# Refining an antibody Fv against a polyhydroxyalkanoic acid system protein

The target is a polyhydroxyalkanoic acid system protein from Hyphomicrobiales.

Target sequence: MAKPVTITVSHELGREQALQRVRDRFDQVEKALGMGVRLDKQWNGDQLNFSAGAFGQTVTGTVDVSETDMTIVLMLPTLLAGMAGKLSETLGKQSRLLLSKE

Starting Fv, with each chain numbered sequentially: VH: QVQLQQSGPELEKPGASVKISCKASGYTFTDYGMNWVKQSHGKSLEWIGLIAPDTGSTSYNQKFRGKATLTVDKSSSTAYMDLLSLTSEDSAVYFCARFNYAQPFMDYWGSGTPVTVSS VL: DIELTQSPAIMSASPGEKVTMTCSASSSVYGKHWYQQKSGTSPKRWIYDTSNLASGVPGRFSGSGSGNSYSLTISSVEAEDDATYYCQQIRFSVFTFGSGTKVEIK

Modelled complex:
Amino acid sequence: MAKPVTITVSHELGREQALQRVRDRFDQVEKALGMGVRLDKQWNGDQLNFSAGAFGQTVTGTVDVSETDMTIVLMLPTLLAGMAGKLSETLGKQSRLLLSKE
Amino acid sequence: QVQLQQSGPELEKPGASVKISCKASGYTFTDYGMNWVKQSHGKSLEWIGLIAPDTGSTSYNQKFRGKATLTVDKSSSTAYMDLLSLTSEDSAVYFCARFNYAQPFMDYWGSGTPVTVSS
Amino acid sequence: DIELTQSPAIMSASPGEKVTMTCSASSSVYGKHWYQQKSGTSPKRWIYDTSNLASGVPGRFSGSGSGNSYSLTISSVEAEDDATYYCQQIRFSVFTFGSGTKVEIK
């Protein structure tokens, strides 16, 4: 069973620019996960779906972008639930950087 | 309380295979990962691989792909490592070590299984 | 891939001396750890996440570091500290050990 972790970050780019930033720069967020995780990414329309292996466990997630927010939902296996706080902090910081005006 | 009991010393000929066991007790076997580590005489520790007992999923050091195969038997709380096509380079002590997912750390180690490959 | 560089390989110390060993690595997200191994035994958990002492580790041990470099220090060595100390890094779901620092107590 997996534990959901939700990160929501506001932005001022508007949906189309924010979405383009995610398409262009999400690899920067991937590096910040820092567990050496390599994400398998697949776009379903304007939603990014991703998965990765970590310590013999599978982590999945989605990224959705609106006019004012970016939302990341991770599905952490129960055994990795102890990492949720640090992941939220890291993803939040990197998402804010990704979506900054400059 | 946590114990990892490894099978005894092995003496083998080149080209043979060996299966080493690591029986876990004192904890819930499927709540932790199991690593295997090689230590050659006079050399540092080398990580071989990790198995997640709950799913059977494995992660291997690339150097050991094709050499080592990791399995578990959940009913006996036992992890296994098969070493194939033995050469003198495989002579070493092999440890199992429990992996704590919450504090990524090899927190308990088995006593080691010496493997000697003679000519 | 980037290897761990551990130094020194061997050091000697007299009881009461302060010793420090270092480990240099590429950036690591998890597993800036140290293990102690006495001759003829298996490694033991010693220091995890740079500075946290495992249960039962004497207070004279400490760990520190930032970025790519981290250290293990024994403030005042005792005879029982005669052992080899290994650092470890976890990266890309891969575990890498340093080459070890053998501490010999005179």

Every structure and every verdict on binding here comes from a prediction, and none from a measurement.

## Variant 1

Changing heavy Tyr101 to His and light Ser93 to Pro makes the Fv less likely to bind, by the model, so the starting design remains the template. Heavy Tyr101, in CDR-H3, rests against target Phe55, Leu79 and Leu80, while light Ser93, in CDR-L3, only grazes target Gly53 through Phe55. The variant cannot be placed reliably. Histidine may cover that hydrophobic patch poorly, or proline may distort its loop.

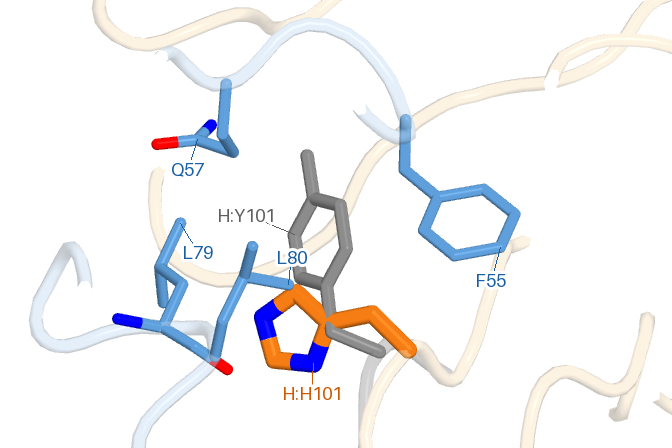
Heavy Tyr101 (gray) to His (orange), overlaid on the template's pose, with target Phe55, Gln57, Leu79 and Leu80 in blue. In every panel, a dashed line is a polar contact in that particular model; a bond that most other predictions lack is treated as absent in the text.

## Variant 2

With light Tyr30 to Ser and light Phe92 to Leu, the model finds binding less likely, and the template stays. Light Tyr30, in CDR-L1, lies against target Met83, and light Phe92, in CDR-L3, brushes target Met35 and Val37. The new contacts are uncertain, but both changes remove an aromatic ring, probably leaving less surface to bury.

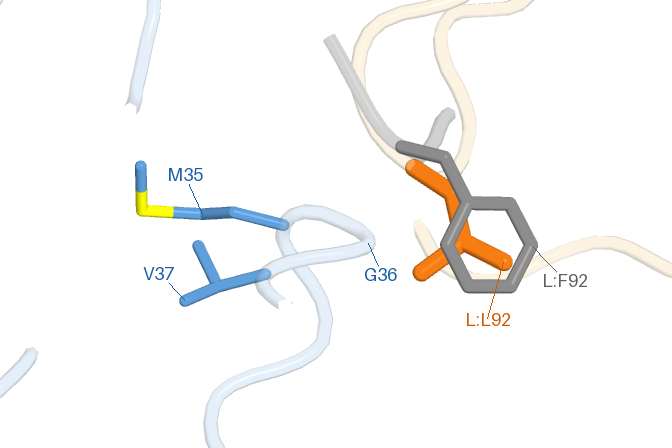
Light Phe92 to Leu, overlaid on the template's pose, with target Met35, Gly36 and Val37.

## Variant 3

Heavy Ala52 to Glu and light Val29 to Met lower the predicted likelihood of binding, and neither is kept. Heavy Ala52, in CDR-H2, sits against target Gly56, and light Val29, in CDR-L1, meets target Leu33 and Gly34. No dependable pose emerges. Contact with glycine means a close approach to the backbone, which may leave little room for longer side chains.

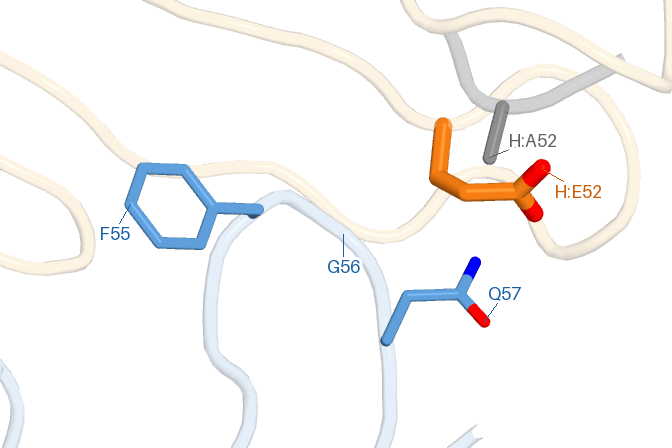
Heavy Ala52 to Glu, with target Phe55, Gly56 and Gln57.

## Variant 4

Pairing heavy Thr30 to Ser with light Phe95 to Trp gives an Fv less likely to bind, by the model, so both are dropped. Heavy Thr30, in CDR-H1, hardly reaches target Leu79, whereas light Phe95, in CDR-L3, presses on target Phe55. Crowding by the larger tryptophan is a reasonable guess, though there is no reliable pose to check it against.

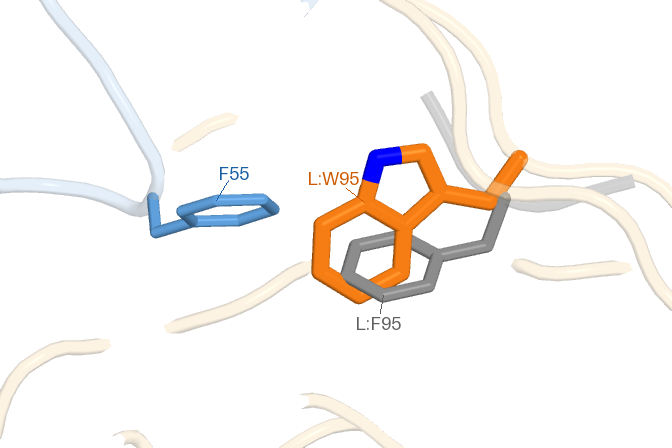
Light Phe95 to Trp, overlaid on the template's pose, with target Phe55.

## Variant 5

After heavy Phe99 to Tyr and light Phe92 to Met, binding is predicted to be less likely, and the template stands. Heavy Phe99, in CDR-H3, also lies against target Phe55. Tyrosine may push a hydroxyl into that nonpolar contact, while methionine removes the ring near target Met35 and Val37. The variant's placement is uncertain, and either change could be responsible.

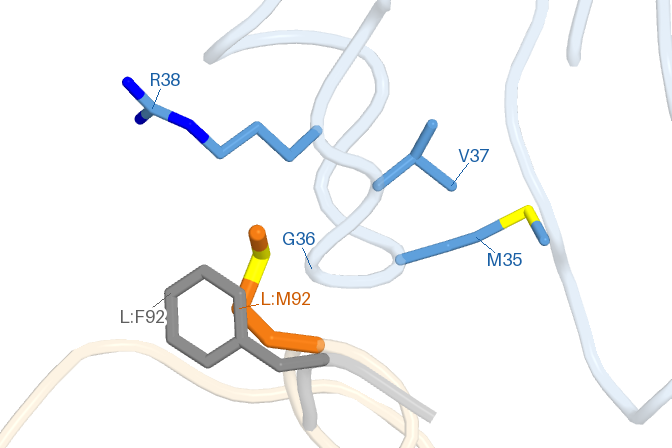
Light Phe92 to Met, overlaid on the template's pose, with target Met35 through Arg38.

## Variant 6

Changing heavy Ser57 to Gln and light Ser93 to Arg makes the Fv more likely to bind, by the model, and this becomes the template. Heavy Gln57, in CDR-H2, keeps serine's contact with target Gly56 and adds a hydrogen bond to target Thr58. Light Arg93 lies against target Gly53 and bonds to its backbone, where serine made only glancing contact. Heavy Thr55 also gains a bond to the backbone of target Gly56. Longer polar side chains appear to reach partners that serine cannot, though neither change can claim the gain alone.

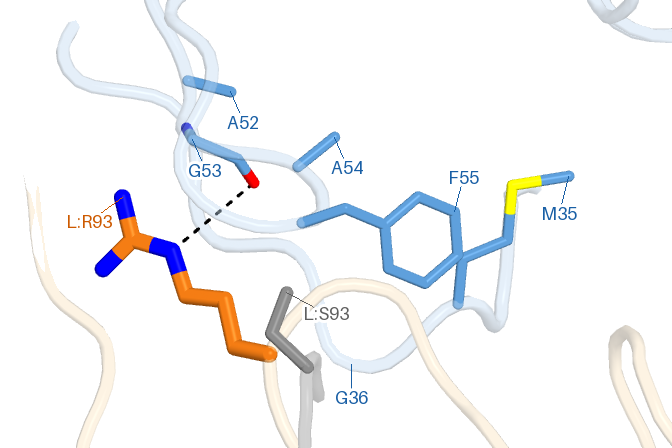
Light Ser93 to Arg, with target Met35, Gly36 and Ala52 through Phe55.

## Variant 7

With light Arg91 to Asn, in CDR-L3, the model finds binding more likely, and the change joins the template. Arginine touches target Met35, while asparagine touches both Met35 and Gly36. A compact, neutral residue may fit this target loop better.

There are apparent costs. Heavy Ala52 and Thr55 lose their contacts with target Gly56, and light Arg93 leaves target Gly53 to sit near the like charge of target Arg38. The contacts therefore explain the gain only partly.

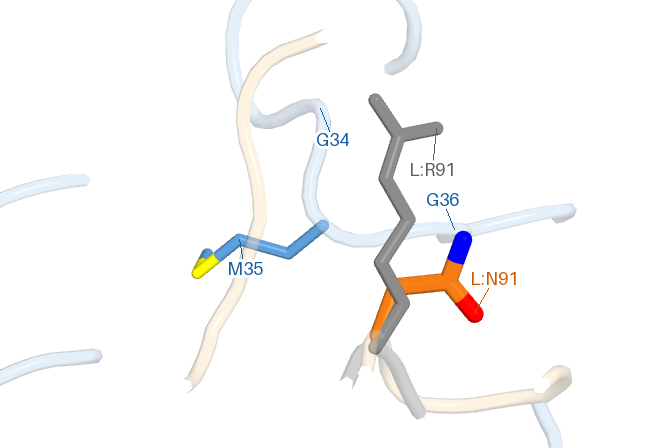
Light Arg91 to Asn, with target Gly34, Met35 and Gly36.

## Variant 8

Light Arg93 to Asn leaves the Fv far less likely to bind, by the model, so arginine stays. Arginine lies against target Gly36 and Arg38 and bonds to the Gly36 backbone. Asparagine bonds instead to the backbones of target Gly53 and Phe55. Light Asn91 loses target Met35 and Gly36, although heavy Ala52, light Ile2 and light Val29 gain contacts. The short amide may draw CDR-L3 into a poorer arrangement, outweighing any relief from charge repulsion.

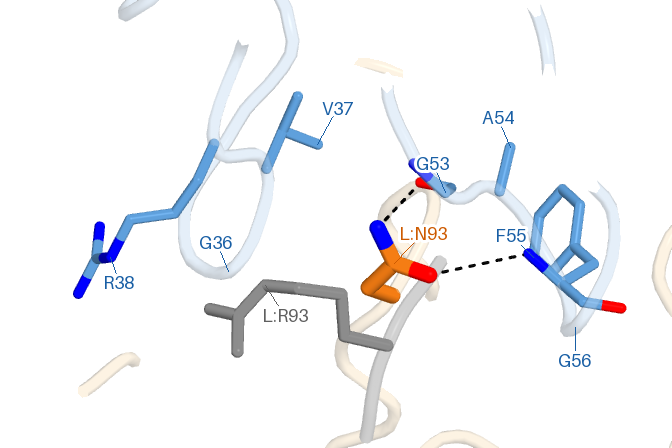
Light Arg93 to Asn, with target Gly36 through Arg38 and Gly53 through Gly56.

## Variant 9

Changing heavy Tyr101 to Leu makes predicted binding far less likely, and the template is unchanged. Tyrosine spans target Phe55, Gln57, Leu79 and Leu80 and hydrogen-bonds to that glutamine. Leucine merely skims target Leu80 and Met83, and the Fv adopts a different pose. Hydrophobicity alone seems insufficient at a site that uses both a broad ring and a polar group.

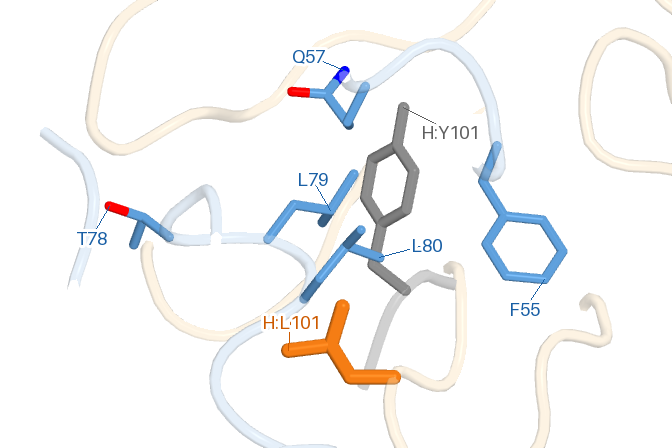
Heavy Tyr101 to Leu, with target Phe55, Gln57 and Thr78 through Leu80.

## Variant 10

Heavy Phe99 to Gly and light Tyr30 to Ile give an Fv that the model rates far less likely to bind, and both are discarded. In the template, both rings meet target Phe55, and light Tyr30 also reaches target Met35 and Met83. The variant has no trustworthy pose, but losing these rings plausibly opens the pocket around target Phe55.

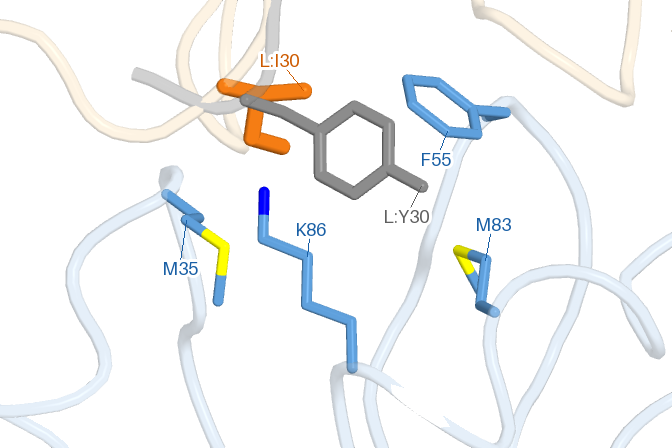
Light Tyr30 to Ile, overlaid on the template's pose, with target Met35, Phe55, Met83 and Lys86.

## Variant 11

With light Asn91 to Glu and light Phe92 to Lys, binding is far less likely by the model, and the template holds. Light Asn91 rests on target Met35 and Gly36. Light Phe92 is by now well engaged, touching target Met35, Val37, Ala54, Phe55 and Met83 and pairing its backbone with those of Met35 and Phe55. The new contacts are unresolved, but burying charges in such a nonpolar patch is probably costly.

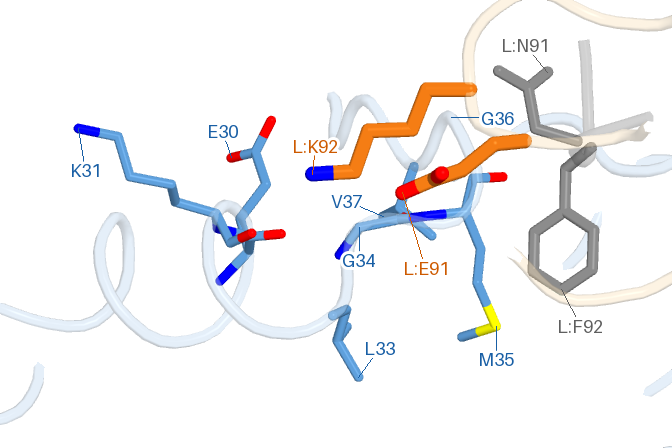
Light Asn91 to Glu and Phe92 to Lys, overlaid on the template's pose, with target Glu30, Lys31 and Leu33 through Val37.

## Variant 12

Combining heavy Tyr101 to His with light Asn91 to Tyr sharply lowers the predicted likelihood of binding, so neither carries forward. The model cannot place this variant securely. Histidine may give up tyrosine's coverage of target Phe55 and Leu80, while a bulky ring at light position 91 may crowd target Met35 and Gly36.

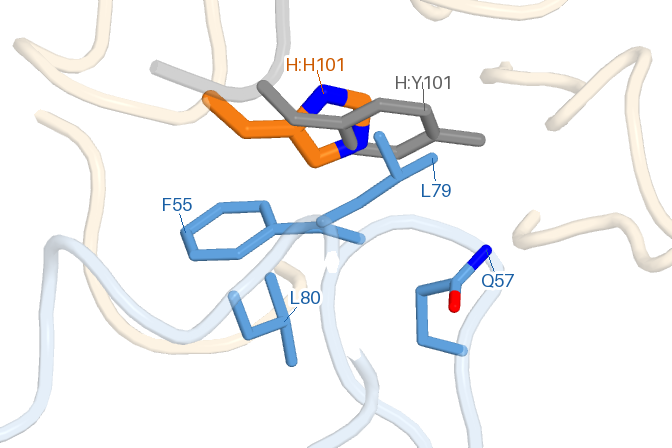
Heavy Tyr101 to His, with target Phe55, Gln57, Leu79 and Leu80.

## Variant 13

Heavy Tyr101 to His, made alone, renders the Fv far less likely to bind, by the model, and tyrosine stays. Histidine touches target Leu79 and bonds to its backbone, but gives up target Phe55, Gln57 and Leu80. The effect spreads: light Asn91 loses target Gly36, and light Phe92 loses its packing and backbone bond with target Met35. Tyrosine thus seems to help seat both chains, and its loss could be enough to explain variant 12.

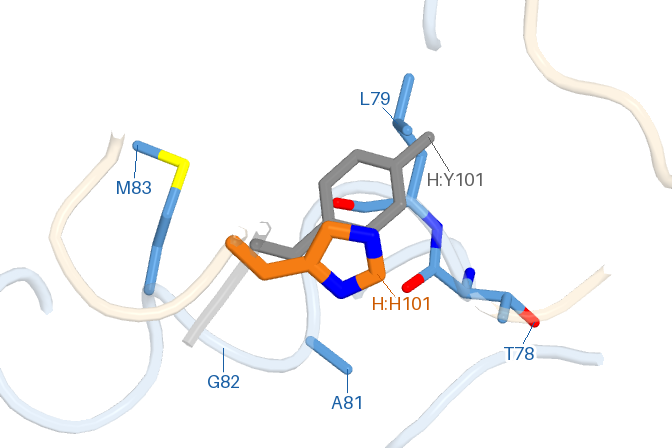
Heavy Tyr101 to His, with the template overlaid on the new pose, beside target Thr78, Leu79 and Ala81 through Met83.

## Variant 14

After heavy Phe99 to Leu and light Tyr30 to Asn, the model judges binding far less likely, and the template is retained. Heavy Leu99 still meets target Phe55, but light Asn30 holds none of tyrosine's contacts with target Met35, Phe55 and Met83. Light Asn91 also loses target Gly36, and light Phe92 its backbone bond to target Met35. Heavy Ala52 regains target Gly56 and light Arg93 escapes the charge of target Arg38, evidently without compensating. The contacts point toward the missing tyrosine, but that change is not isolated.

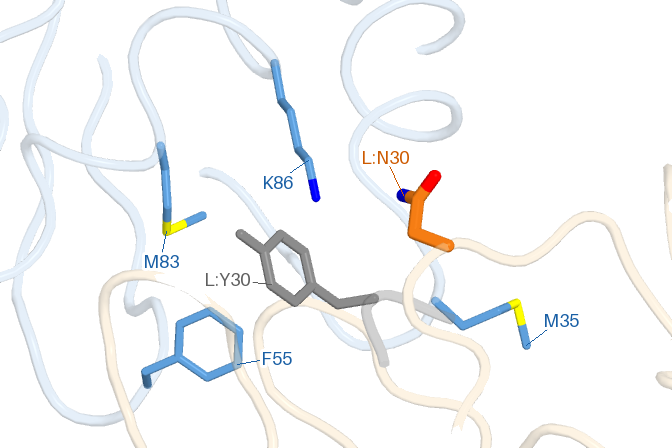
Light Tyr30 to Asn, with target Met35, Phe55, Met83 and Lys86.

## Variant 15

Heavy Asp54 to Asn and light Arg93 to Gln give an Fv more likely to bind, by the model, and it becomes the template. Heavy Asn54, in CDR-H2, preserves aspartate's hydrogen bond to target Gln57. Light Gln93 trades arginine's place by target Gly36 and Arg38 for a bond to the backbone of target Gly53. Heavy Ala52 and Thr55 recover target Gly56, and heavy Tyr101 gains a bond to the backbone of target Phe55.

Removing the positive charge is unlikely to be the whole explanation, since variant 8 does that too. Glutamine's extra length may let the loop sit more comfortably, and heavy Asn54 may also contribute.

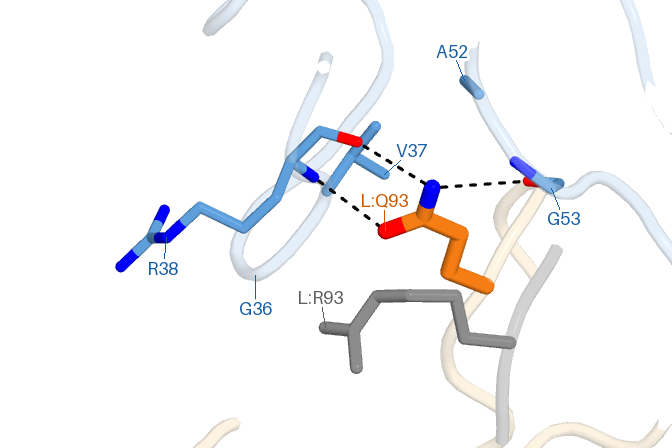
Light Arg93 to Gln, with target Gly36 through Arg38, Ala52 and Gly53.

## Variant 16

With light Val29 to Asn and light Phe92 to Pro, predicted binding is far less likely, and both are set aside. Light Asn29 bonds to the backbone of target Ala32, where the template's valine has no stable contact. Proline keeps target Ala54 and Phe55, including the backbone bond to Phe55, but lacks phenylalanine's contact with target Leu87. The pose shifts, and light Tyr30 loses target Met83. The new bond apparently cannot repay the lost hydrophobic contact with the target helix.

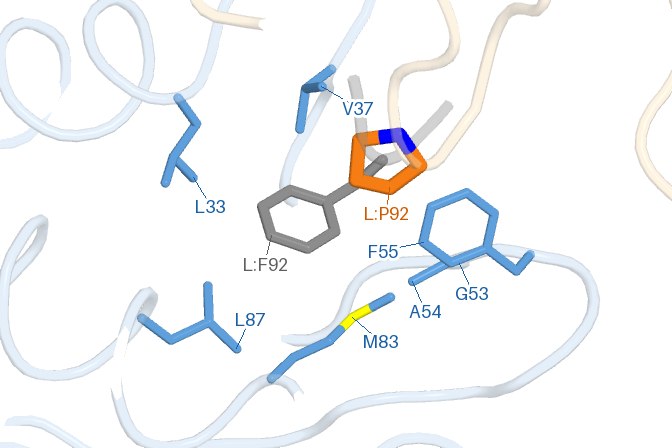
Light Phe92 to Pro, with target Leu33, Val37, Gly53 through Phe55, Met83 and Leu87.

## Variant 17

Changing light Asn91 to Gln makes the Fv far less likely to bind, by the model, so asparagine remains. In this template it only grazes target Met35 and Phe55, and glutamine finds no steady partner. Light Gln93 gains target Ala54, but light Phe92 loses its backbone bond to target Phe55, and heavy Gln57 its bond to target Thr58. Such a large effect from one methylene suggests that light position 91 mainly shapes the loop.

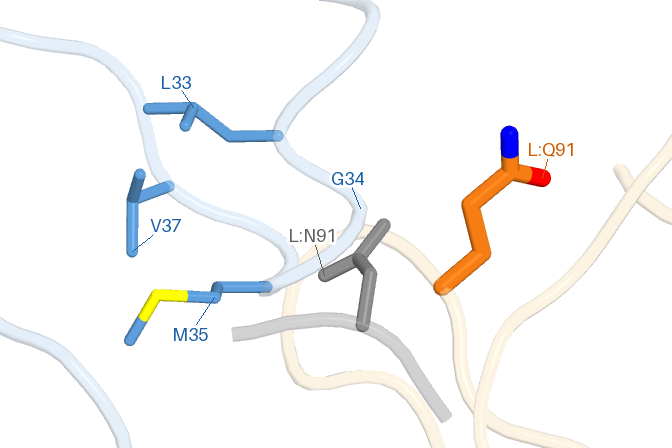
Light Asn91 to Gln, with target Leu33, Gly34, Met35 and Val37.

## Variant 18

Light Val29 to Asn, on its own, is predicted to make binding less likely and is not adopted. Valine has no lasting target contact here, and asparagine just brushes target Gly34. Yet light Tyr30 loses target Met83, and heavy Tyr101 loses its bond to the backbone of target Phe55. Valine may support CDR-L1 and position its neighbor. The drop is smaller than in variant 16, implying that proline adds harm there.

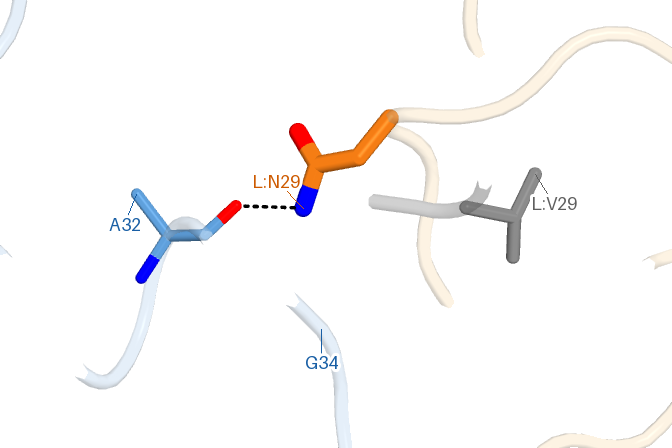
Light Val29 to Asn, with target Ala32 and Gly34.

## The resulting design

Variant 15 is the best overall and, by the model, far more likely to bind than the start, although its predicted interface is only moderately confident. It carries heavy Asp54 to Asn, heavy Ser57 to Gln, light Arg91 to Asn and light Ser93 to Gln.

Final sequence: VH: QVQLQQSGPELEKPGASVKISCKASGYTFTDYGMNWVKQSHGKSLEWIGLIAPNTGQTSYNQKFRGKATLTVDKSSSTAYMDLLSLTSEDSAVYFCARFNYAQPFMDYWGSGTPVTVSS VL: DIELTQSPAIMSASPGEKVTMTCSASSSVYGKHWYQQKSGTSPKRWIYDTSNLASGVPGRFSGSGSGNSYSLTISSVEAEDDATYYCQQINFQVFTFGSGTKVEIK

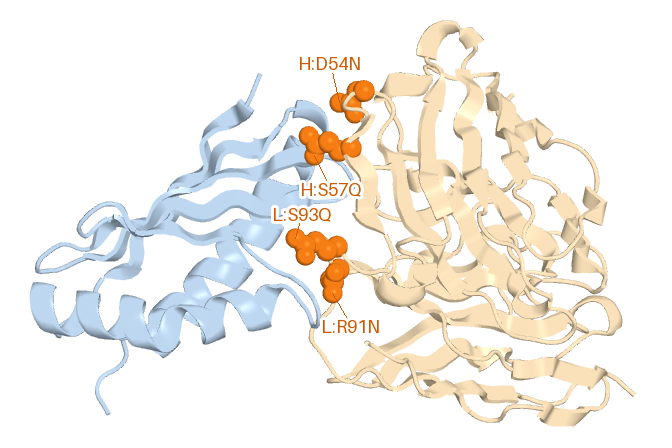
The final complex, with the target pale blue, the Fv pale orange and side chains that differ from the start as orange spheres.

## What this target wants

The predictions favor a hydrophobic, largely aromatic pocket around target Phe55, built from heavy Leu50, Phe99, Tyr101 and Pro104 and light Tyr30, Ile90, Phe92 and Phe95. The rings also reach the target's helical residues: heavy Tyr101 meets Leu79 and Leu80, light Tyr30 meets Met83 and Lys86, and light Phe92 meets Leu87. The evidence is clearest for heavy Tyr101, which neither leucine nor histidine can replace.

Around that pocket, they favor neutral hydrogen-bonding side chains of suitable length. Heavy Asn54 pairs with target Gln57, heavy Gln57 with target Thr58, heavy Thr55 with the backbone of target Gly56, and light Gln93 with that of target Gly53. The amides are not interchangeable: light position 91 does best with asparagine, while light position 93 fares poorly with it. Valine is favored over asparagine at light position 29, even without direct contact.

The predictions argue against shrinking the pocket's rings. On the weaker evidence of paired changes, they also discourage enlarging heavy Ala52, heavy Phe99 or light Phe95, placing charges at light positions 91 and 92, and putting proline at light positions 92 or 93. They favor a new hydrogen bond when the packing around target Phe55 and the neighboring helix survives it.